# Antibody Fv design against an archaeal OB domain-containing protein

Target: MIQIKISELSVGSSDVSIEGTVAEKGEVREVNTRFGSKKVCDFTIEDDSGKIKFSLWEEAIETAKEGDKVSVAGAYVTEWNGTLQLNIPRNGTFEVKK

Starting Fv, numbered sequentially along its heavy (H:) and light (L:) chains: VH: QVQLQESGPGLVKPSETLSLTCTVSGGSIDGDFEDWGWIRQPPGKGLEWIGSIYLGEETLYNPSLKSRVTISVDTSKNQFSLKMNSMTAADTAVYYCARMVHFYNGEIYKVFGGEFDYWGQGTLVTVSS VL: QSALTQPPSVSGAPGQRVAISCTGSSANSEDFDGFHWYQQLPRTAPKLLIYGANIRHSGVPDRFSGSQSGTSASLVITGLQPEDEADYFCQSWDSSRKADVFGTGTKVTVL

Structure prediction before any mutation:
Amino acid sequence: MIQIKISELSVGSSDVSIEGTVAEKGEVREVNTRFGSKKVCDFTIEDDSGKIKFSLWEEAIETAKEGDKVSVAGAYVTEWNGTLQLNIPRNGTFEVKK
Amino acid sequence: QVQLQESGPGLVKPSETLSLTCTVSGGSIDGDFEDWGWIRQPPGKGLEWIGSIYLGEETLYNPSLKSRVTISVDTSKNQFSLKMNSMTAADTAVYYCARMVHFYNGEIYKVFGGEFDYWGQGTLVTVSS
Amino acid sequence: QSALTQPPSVSGAPGQRVAISCTGSSANSEDFDGFHWYQQLPRTAPKLLIYGANIRHSGVPDRFSGSQSGTSASLVITGLQPEDEADYFCQSWDSSRKADVFGTGTKVTVL
Repeated sequence: MIQIKISELSVGSSDVSIEGTVAEKGEVREVNTRFGSKKVCDFTIEDDSGKIKFSLWEEAIETAKEGDKVSVAGAYVTEWNGTLQLNIPRNGTFEVKK
Repeated sequence: QVQLQESGPGLVKPSETLSLTCTVSGGSIDGDFEDWGWIRQPPGKGLEWIGSIYLGEETLYNPSLKSRVTISVDTSKNQFSLKMNSMTAADTAVYYCARMVHFYNGEIYKVFGGEFDYWGQGTLVTVSS
Repeated sequence: QSALTQPPSVSGAPGQRVAISCTGSSANSEDFDGFHWYQQLPRTAPKLLIYGANIRHSGVPDRFSGSQSGTSASLVITGLQPEDEADYFCQSWDSSRKADVFGTGTKVTVL
């Protein structure tokens, strides 16, 4: 597990750990998947080096709100049109600190 | 780079069970953003999806093969496997294992994926009568 | 059955444009995964070219492009080159069968 700053993330980064604060909680949306419609919510996490979007799925969405301090482990980074997105897989961890 | 390699017998007798293993290197099979599939191709013909194992969800199978196919994973060996019962001459084909990828794009609110981005080199399985 | 329909073959001279259609049904709608395209050179494994209908995989030349309209997709090769002679397959998810399906395949011949 690798703990790094948000500014150090790049496409293909995997098994990474970051800590930060939820700067923004987006709208909850439903998207179709092969296993039916799933709920997703996009958040923005920031630390002193930068910001990155990340997504929480299903029941995990309600565990976080703006202003929460959070810890993410086992995450991976994907890219669309140069924009990075942090993804928390089923084997990864997401924790909200008070 | 992730690499996949099929292994198993090249010859199977009619009515017997095919057993193939795919070894994954350059990445983890229980990684958090990939799924794993088997595809076959009879000589001179097209590609047929056999099934895919989705970690955290159910395994999906081609409905026409489902009754005789089992796909399983062994994370300790970084391998996934195919068993196909009751082989016949019609099952003669090159068998490929492949990595399926999917991801969510939050800019356009769409799940992309289901493509096979890395393939093994394939192994010919002949069912000899 | 349930293969995606492709023309069996298309041909063109070097430098020309060829297009390959891939025809699905309502079960292959735009709300799932998209259409993907593979190139298969003789006696080799398929290679991903295009995913999500129109996104080129890493290392694929920009003379390859894809598009989707409803339940159908198209692969276009411009500036056709001799090394483009291969079989091409589309793939999509079939939601009614809960199955991935490949197209019937198209042989591209460079004249």

All structures and outcomes here are computed predictions, with no measurements behind them.

Variant 1. Applied to the starting Fv, H:Y54L is predicted to be detrimental to binding. It trades an aromatic ring in CDR-H2 for a branched aliphatic chain. Neither version docks reliably, so contacts cannot explain the loss. The start remains the working design.

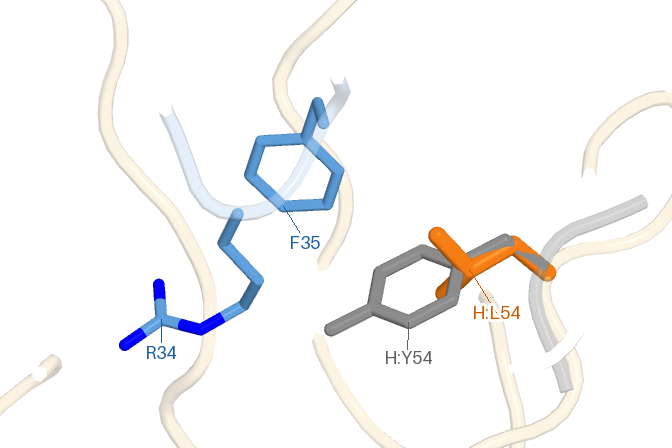
H:Y54L near target R34 and F35, with old side chains gray, new ones orange and target residues blue. These views use one predicted model apiece and draw its polar contacts as dashes; only those that persist from model to model count as bonds in the text.

Variant 2. Introducing H:D30L/H:D32Y/H:G106R/L:D33F raises predicted affinity and gives a defined pose. In CDR-H1, H:L30 lies against R90 and N91 (unprefixed residues are the target's) and hydrogen-bonds to R90 backbone to backbone, while H:Y32 covers W57, I88, P89 and R90. In CDR-H3, H:R106 forms a salt bridge with D42 and hydrogen-bonds to S55, Q85 and the F54 backbone. L:F33 meets R34. Larger side chains plausibly supply missing contact surface, though none is tested alone. This becomes the working design.

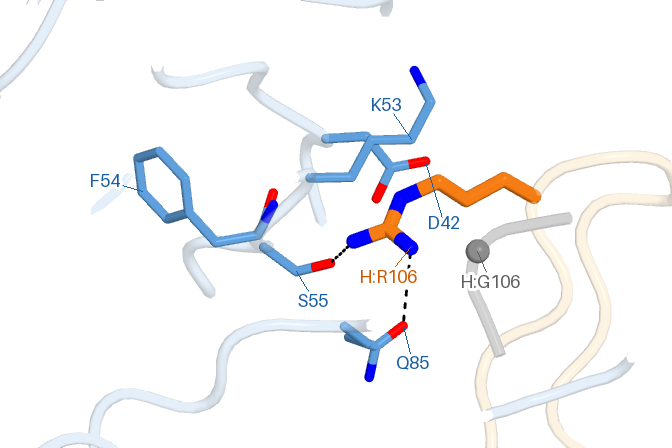
H:G106R with target D42, K53, F54, S55 and Q85.

Variant 3. In the model, H:F103D/H:N105G/H:R106K/L:I55V makes the binder stick less tightly, and it is dropped. The defined pose disappears. H:F103 and H:N105 had rested on W80, with L:I55 grazing it, and all become smaller. Lysine keeps the charge of H:R106 but offers fewer hydrogen-bonding groups. Any of these changes could contribute.

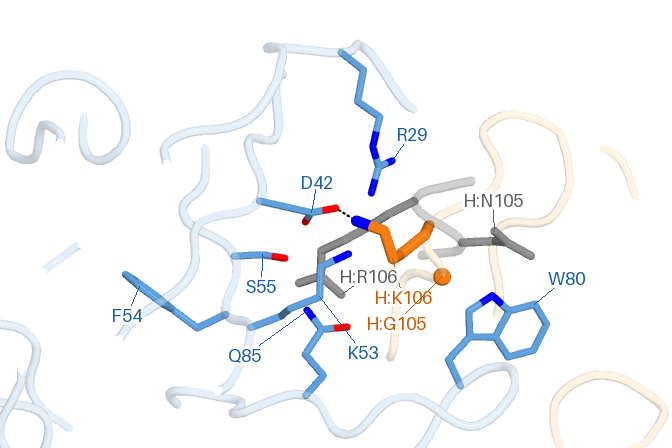
H:R106K and H:N105G with target D42, S55, W80 and Q85.

Variant 4. H:D35T/H:R106P/L:F32I is predicted to bind about as well as the working design, which stays. Position H:35 loses contact with F35, L:32 still meets N32, and proline at H:106 only touches Q85. H:E107 gains W80, while H:S28 and H:L30 lose their hydrogen bonds to N91 and R90. The contacts do not explain why so much loss is tolerated, but the arginine appears dispensable in this combination.

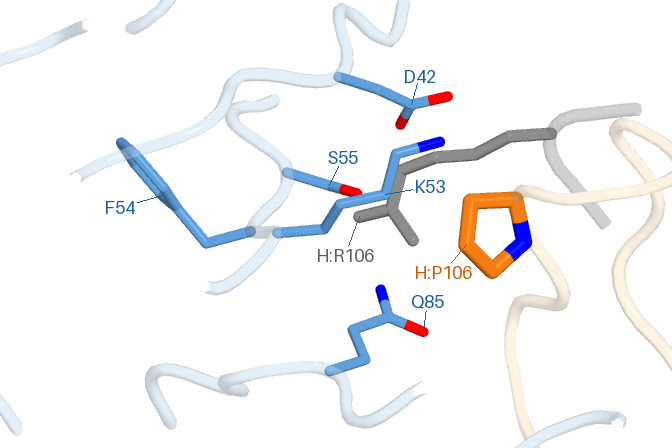
H:R106P with target D42, S55 and Q85.

Variant 5. H:F33E/H:Y104F/H:V111I is predicted to benefit binding, and all three are carried forward. Position H:33 gives up W57 and N87 and only brushes T78. Without its hydroxyl, H:104 keeps V31 and exchanges V40 and D42 for W57, a more nonpolar setting that should suit phenylalanine. The longer H:I111 reaches T33 as well as V31. H:Y32 gains Y76 and H:Y54 gains R34, although the H:S28 and H:L30 hydrogen bonds go. Credit belongs to the set.

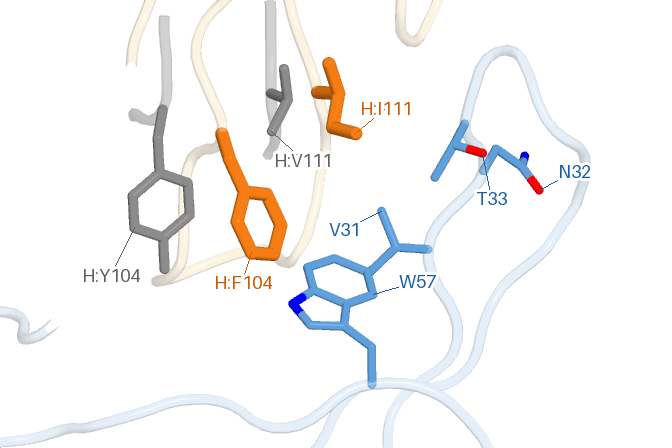
H:Y104F and H:V111I with target V31, T33 and W57.

Variant 6. Introducing H:F112Y leaves predicted affinity about the same, and it is not kept. Neither ring at this CDR-H3 position touches the target consistently, so the added hydroxyl has no evident partner. Elsewhere, H:R106 gains a hydrogen bond to N87.

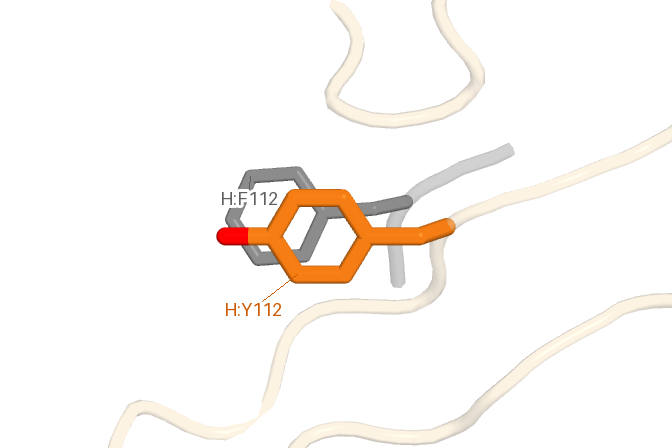
H:F112Y, with no target residue near enough to draw.

Variant 7. H:Y32I/H:F103I/H:Y109W/H:G113Q makes the modelled binder stick far less tightly, with no reliable pose, and is discarded. H:Y32 had covered Y76 and P89, and H:F103 had touched W80. H:Y109 had lain across R29, V31 and V40 while hydrogen-bonding to D42, an arrangement the bulkier tryptophan may not reproduce. H:G113 had no lasting contact, but glutamine could restrict the loop. The causes cannot be separated.

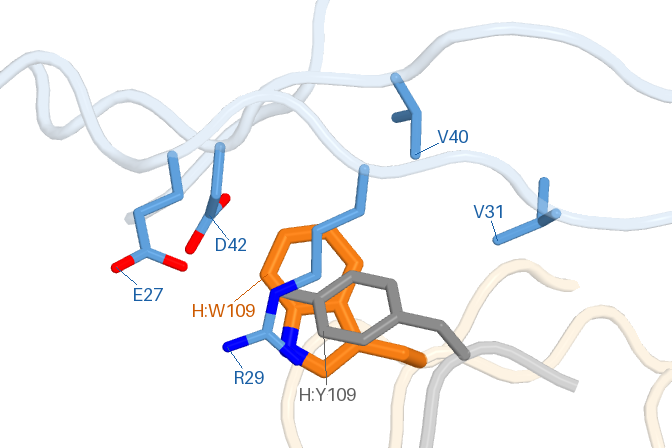
H:Y109W with target R29, V31, V40 and D42.

Variant 8. H:F103M behaves as an equivalent binder in the prediction, so the working design stands. Methionine rests on W80 as phenylalanine did, suggesting that a flexible nonpolar chain can replace the ring. H:E57 gains a salt bridge to R90 without a net benefit.

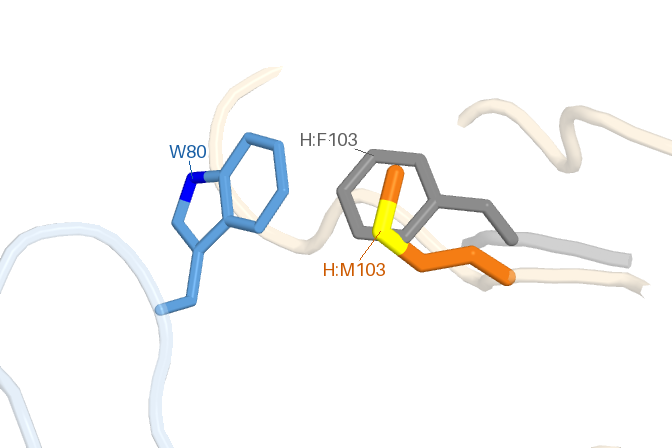
H:F103M with target W80.

Variant 9. H:G56D/H:L60F/L:F32I is predicted to harm binding and is set aside. In CDR-H2, aspartate turns a glancing contact with R90 into a salt bridge, and H:60 stays on R34 and F35. L:I32 adds T33 to its N32 contact as L:F33 loses T33. These contacts do not account for the decline; losing glycine's backbone freedom is one possibility.

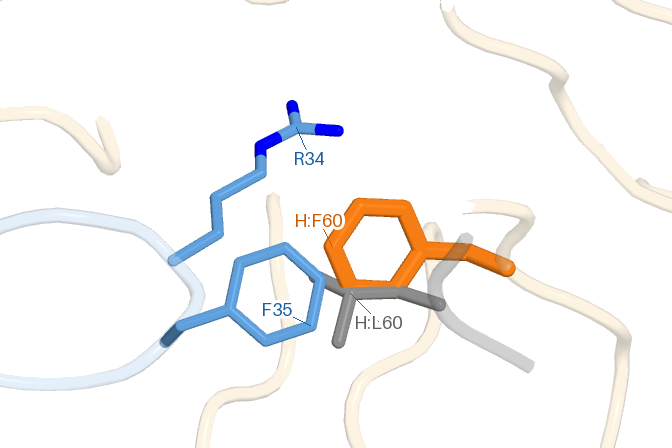
H:L60F with target R34 and F35.

Variant 10. Introducing H:Y32S/H:Y109T lowers predicted affinity and leaves the pose uncertain, so both tyrosines stay. The small replacements keep hydroxyls but lack the rings that covered Y76 and P89 from H:32, and R29, V31 and V40 from H:109. Threonine is probably also too short to reach D42. Together with variant 7, this suggests that at least one tyrosine matters.

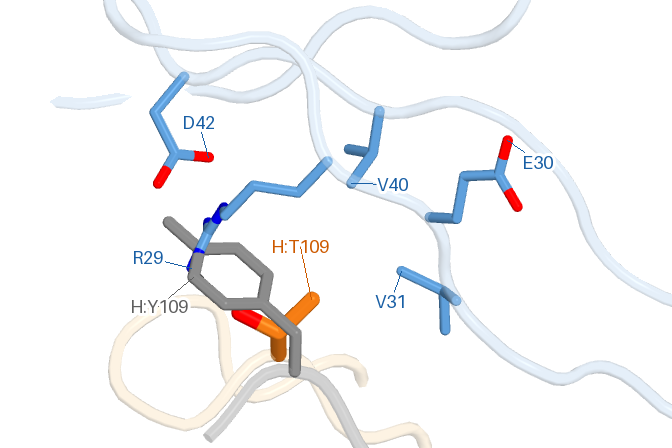
H:Y109T with target R29, V31, V40 and D42.

Variant 11. H:H102W is predicted to make the binder stick more tightly, and it joins the working design. Histidine had no persistent contact, whereas tryptophan lies against R34, plausibly because its broad ring suits arginine's flat, charged end. H:L60 and H:M100 release R34, while R90 gains a backbone hydrogen bond from H:E34, a salt bridge with H:D35 and contact with H:L55.

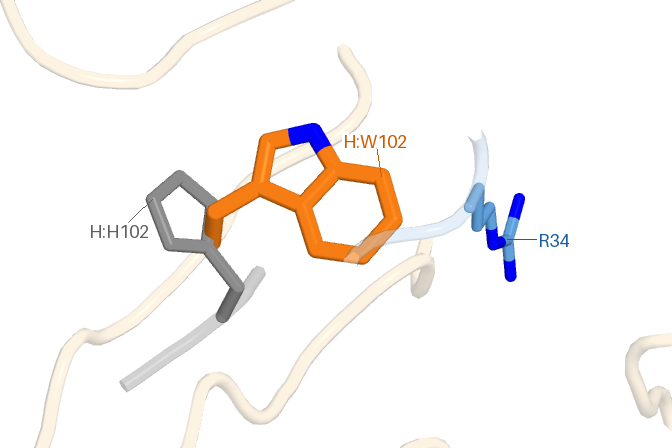
H:H102W with target R34.

Variant 12. H:G114V/H:F116I behaves as a greatly improved binder in the model, and both are adopted. Valine settles against R34, which glycine only skimmed; neither residue at H:116 makes lasting contact. The pose shifts: H:S28 meets P89 and hydrogen-bonds to N91, and H:L30 regains its backbone bond to R90. H:Y32 leaves Y76, and the H:E34 and H:D35 bonds to R90 go. The pair may work by reshaping the base of CDR-H3 as well as through direct contact.

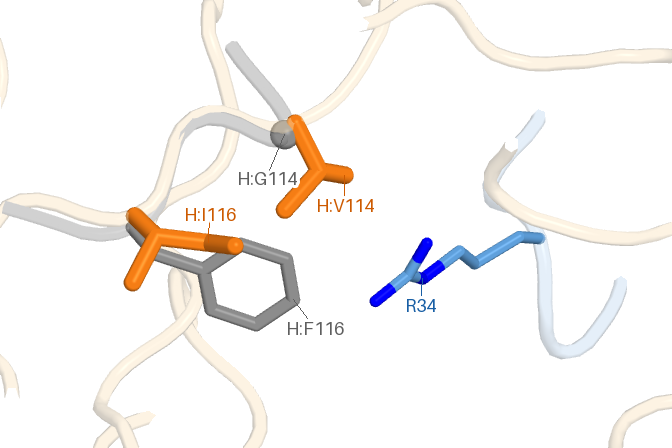
H:G114V and H:F116I with target R34.

Variant 13. Applied to this binder, H:S28L is predicted to be neutral, and serine stays. Leucine keeps P89 but cannot make the hydrogen bond to N91, while H:R106 gains contact with Q85. That bond seems optional, or else offset by nonpolar contact.

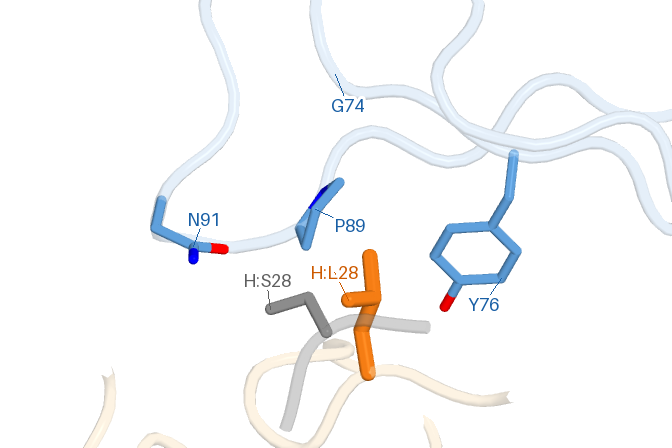
H:S28L with target Y76, P89 and N91.

Variant 14. Introducing H:N105D roughly preserves predicted affinity and is not carried forward. The similarly shaped aspartate still rests on W80, suggesting that this contact does not need the amide.

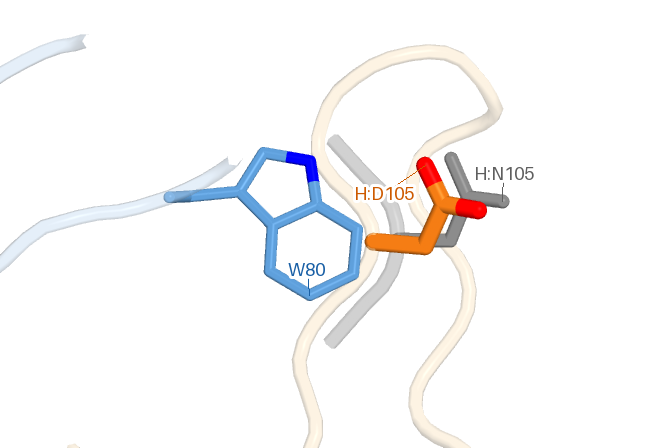
H:N105D with target W80.

Variant 15. H:F104W is predicted to make the binder stick much less tightly, so phenylalanine stays. It had contacted V31 and W57, with its backbone hydrogen-bonded to W80. Tryptophan only grazes R90 in a shifted pose, where H:R106 loses S55 and H:Y109 loses V40 and its bond to D42. The site accepted tyrosine earlier, so the double ring is probably too large.

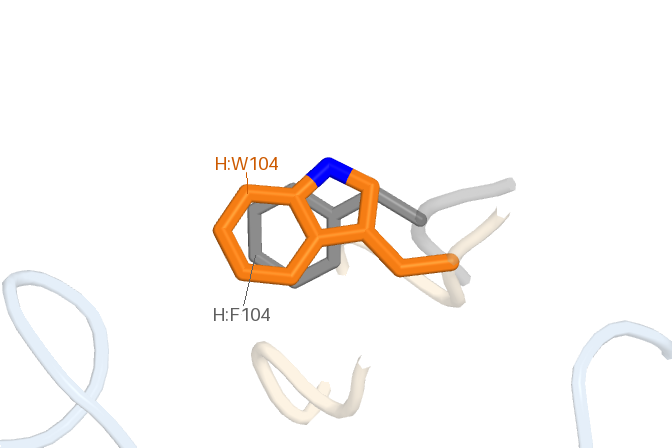
H:F104W, with no target residue near enough to draw.

Variant 16. H:L55W/H:L60M/H:N105S/H:R106N behaves as a severely compromised binder in the prediction and is dropped. The first three retain their partners: R90 for H:55, R34 and F35 for H:60, and W80 for H:105. Asparagine at H:106 touches D42 and hydrogen-bonds to K53, but loses the salt bridge and the bonds to S55 and Q85. H:Y32 also loses R90, and H:Y109 loses R29 and V31. Since variant 4 tolerated proline at H:106, the missing arginine alone is an uncertain explanation.

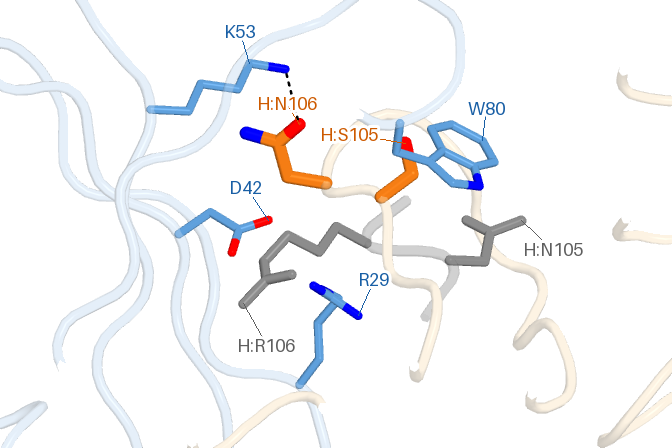
H:R106N and H:N105S with target R29, D42, K53 and W80.

The best design is variant 12, which also carries the replacements of variants 2, 5 and 11. It has a well-defined modelled interface and is predicted to bind far better than the start.

Final Fv: VH: QVQLQESGPGLVKPSETLSLTCTVSGGSILGYEEDWGWIRQPPGKGLEWIGSIYLGEETLYNPSLKSRVTISVDTSKNQFSLKMNSMTAADTAVYYCARMVWFFNREIYKIFGVEIDYWGQGTLVTVSS VL: QSALTQPPSVSGAPGQRVAISCTGSSANSEDFFGFHWYQQLPRTAPKLLIYGANIRHSGVPDRFSGSQSGTSASLVITGLQPEDEADYFCQSWDSSRKADVFGTGTKVTVL

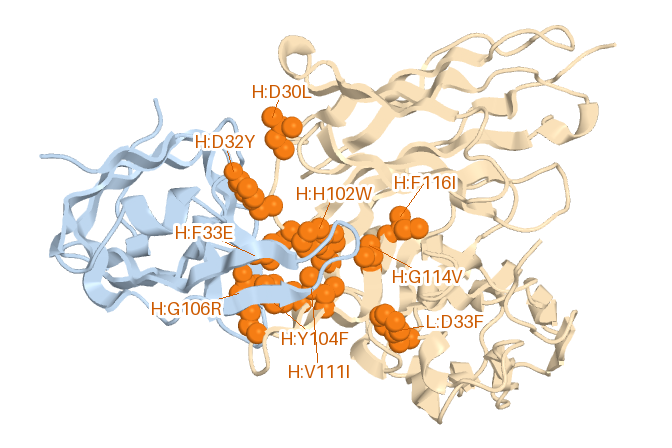
The final complex, with the target pale blue, the binder pale orange and side chains changed from the start as orange spheres.

The predictions favor a heavy-chain-led interface spanning the target's strands and flanking loops. On the strands, they favor phenylalanine at H:104 against V31 and W57, isoleucine at H:111 by V31 and T33, and tyrosine at H:109 over R29, V31 and V40, hydrogen-bonded to D42. Arginine at H:106 complements D42, S55 and Q85, though it is not shown to be essential.

Around the R34 loop, the favored arrangement combines bulk with negative charge. H:W102 ends up on T33 and F35; H:V114, H:L60 and L:W93 contact R34; and H:D35 and L:D100 form salt bridges with it. H:I116 accompanies H:V114 without lasting target contact. The P89–N91 loop takes H:L30, H:Y32 and H:L55, with H:E57 pairing with R90.

There is room to vary H:28, H:103, H:105 and H:112, each of which tolerates the single replacement tried. The predictions argue against tryptophan at H:104, against replacing the H:32 and H:109 tyrosines together, and against assuming that another salt bridge to R90 will strengthen binding.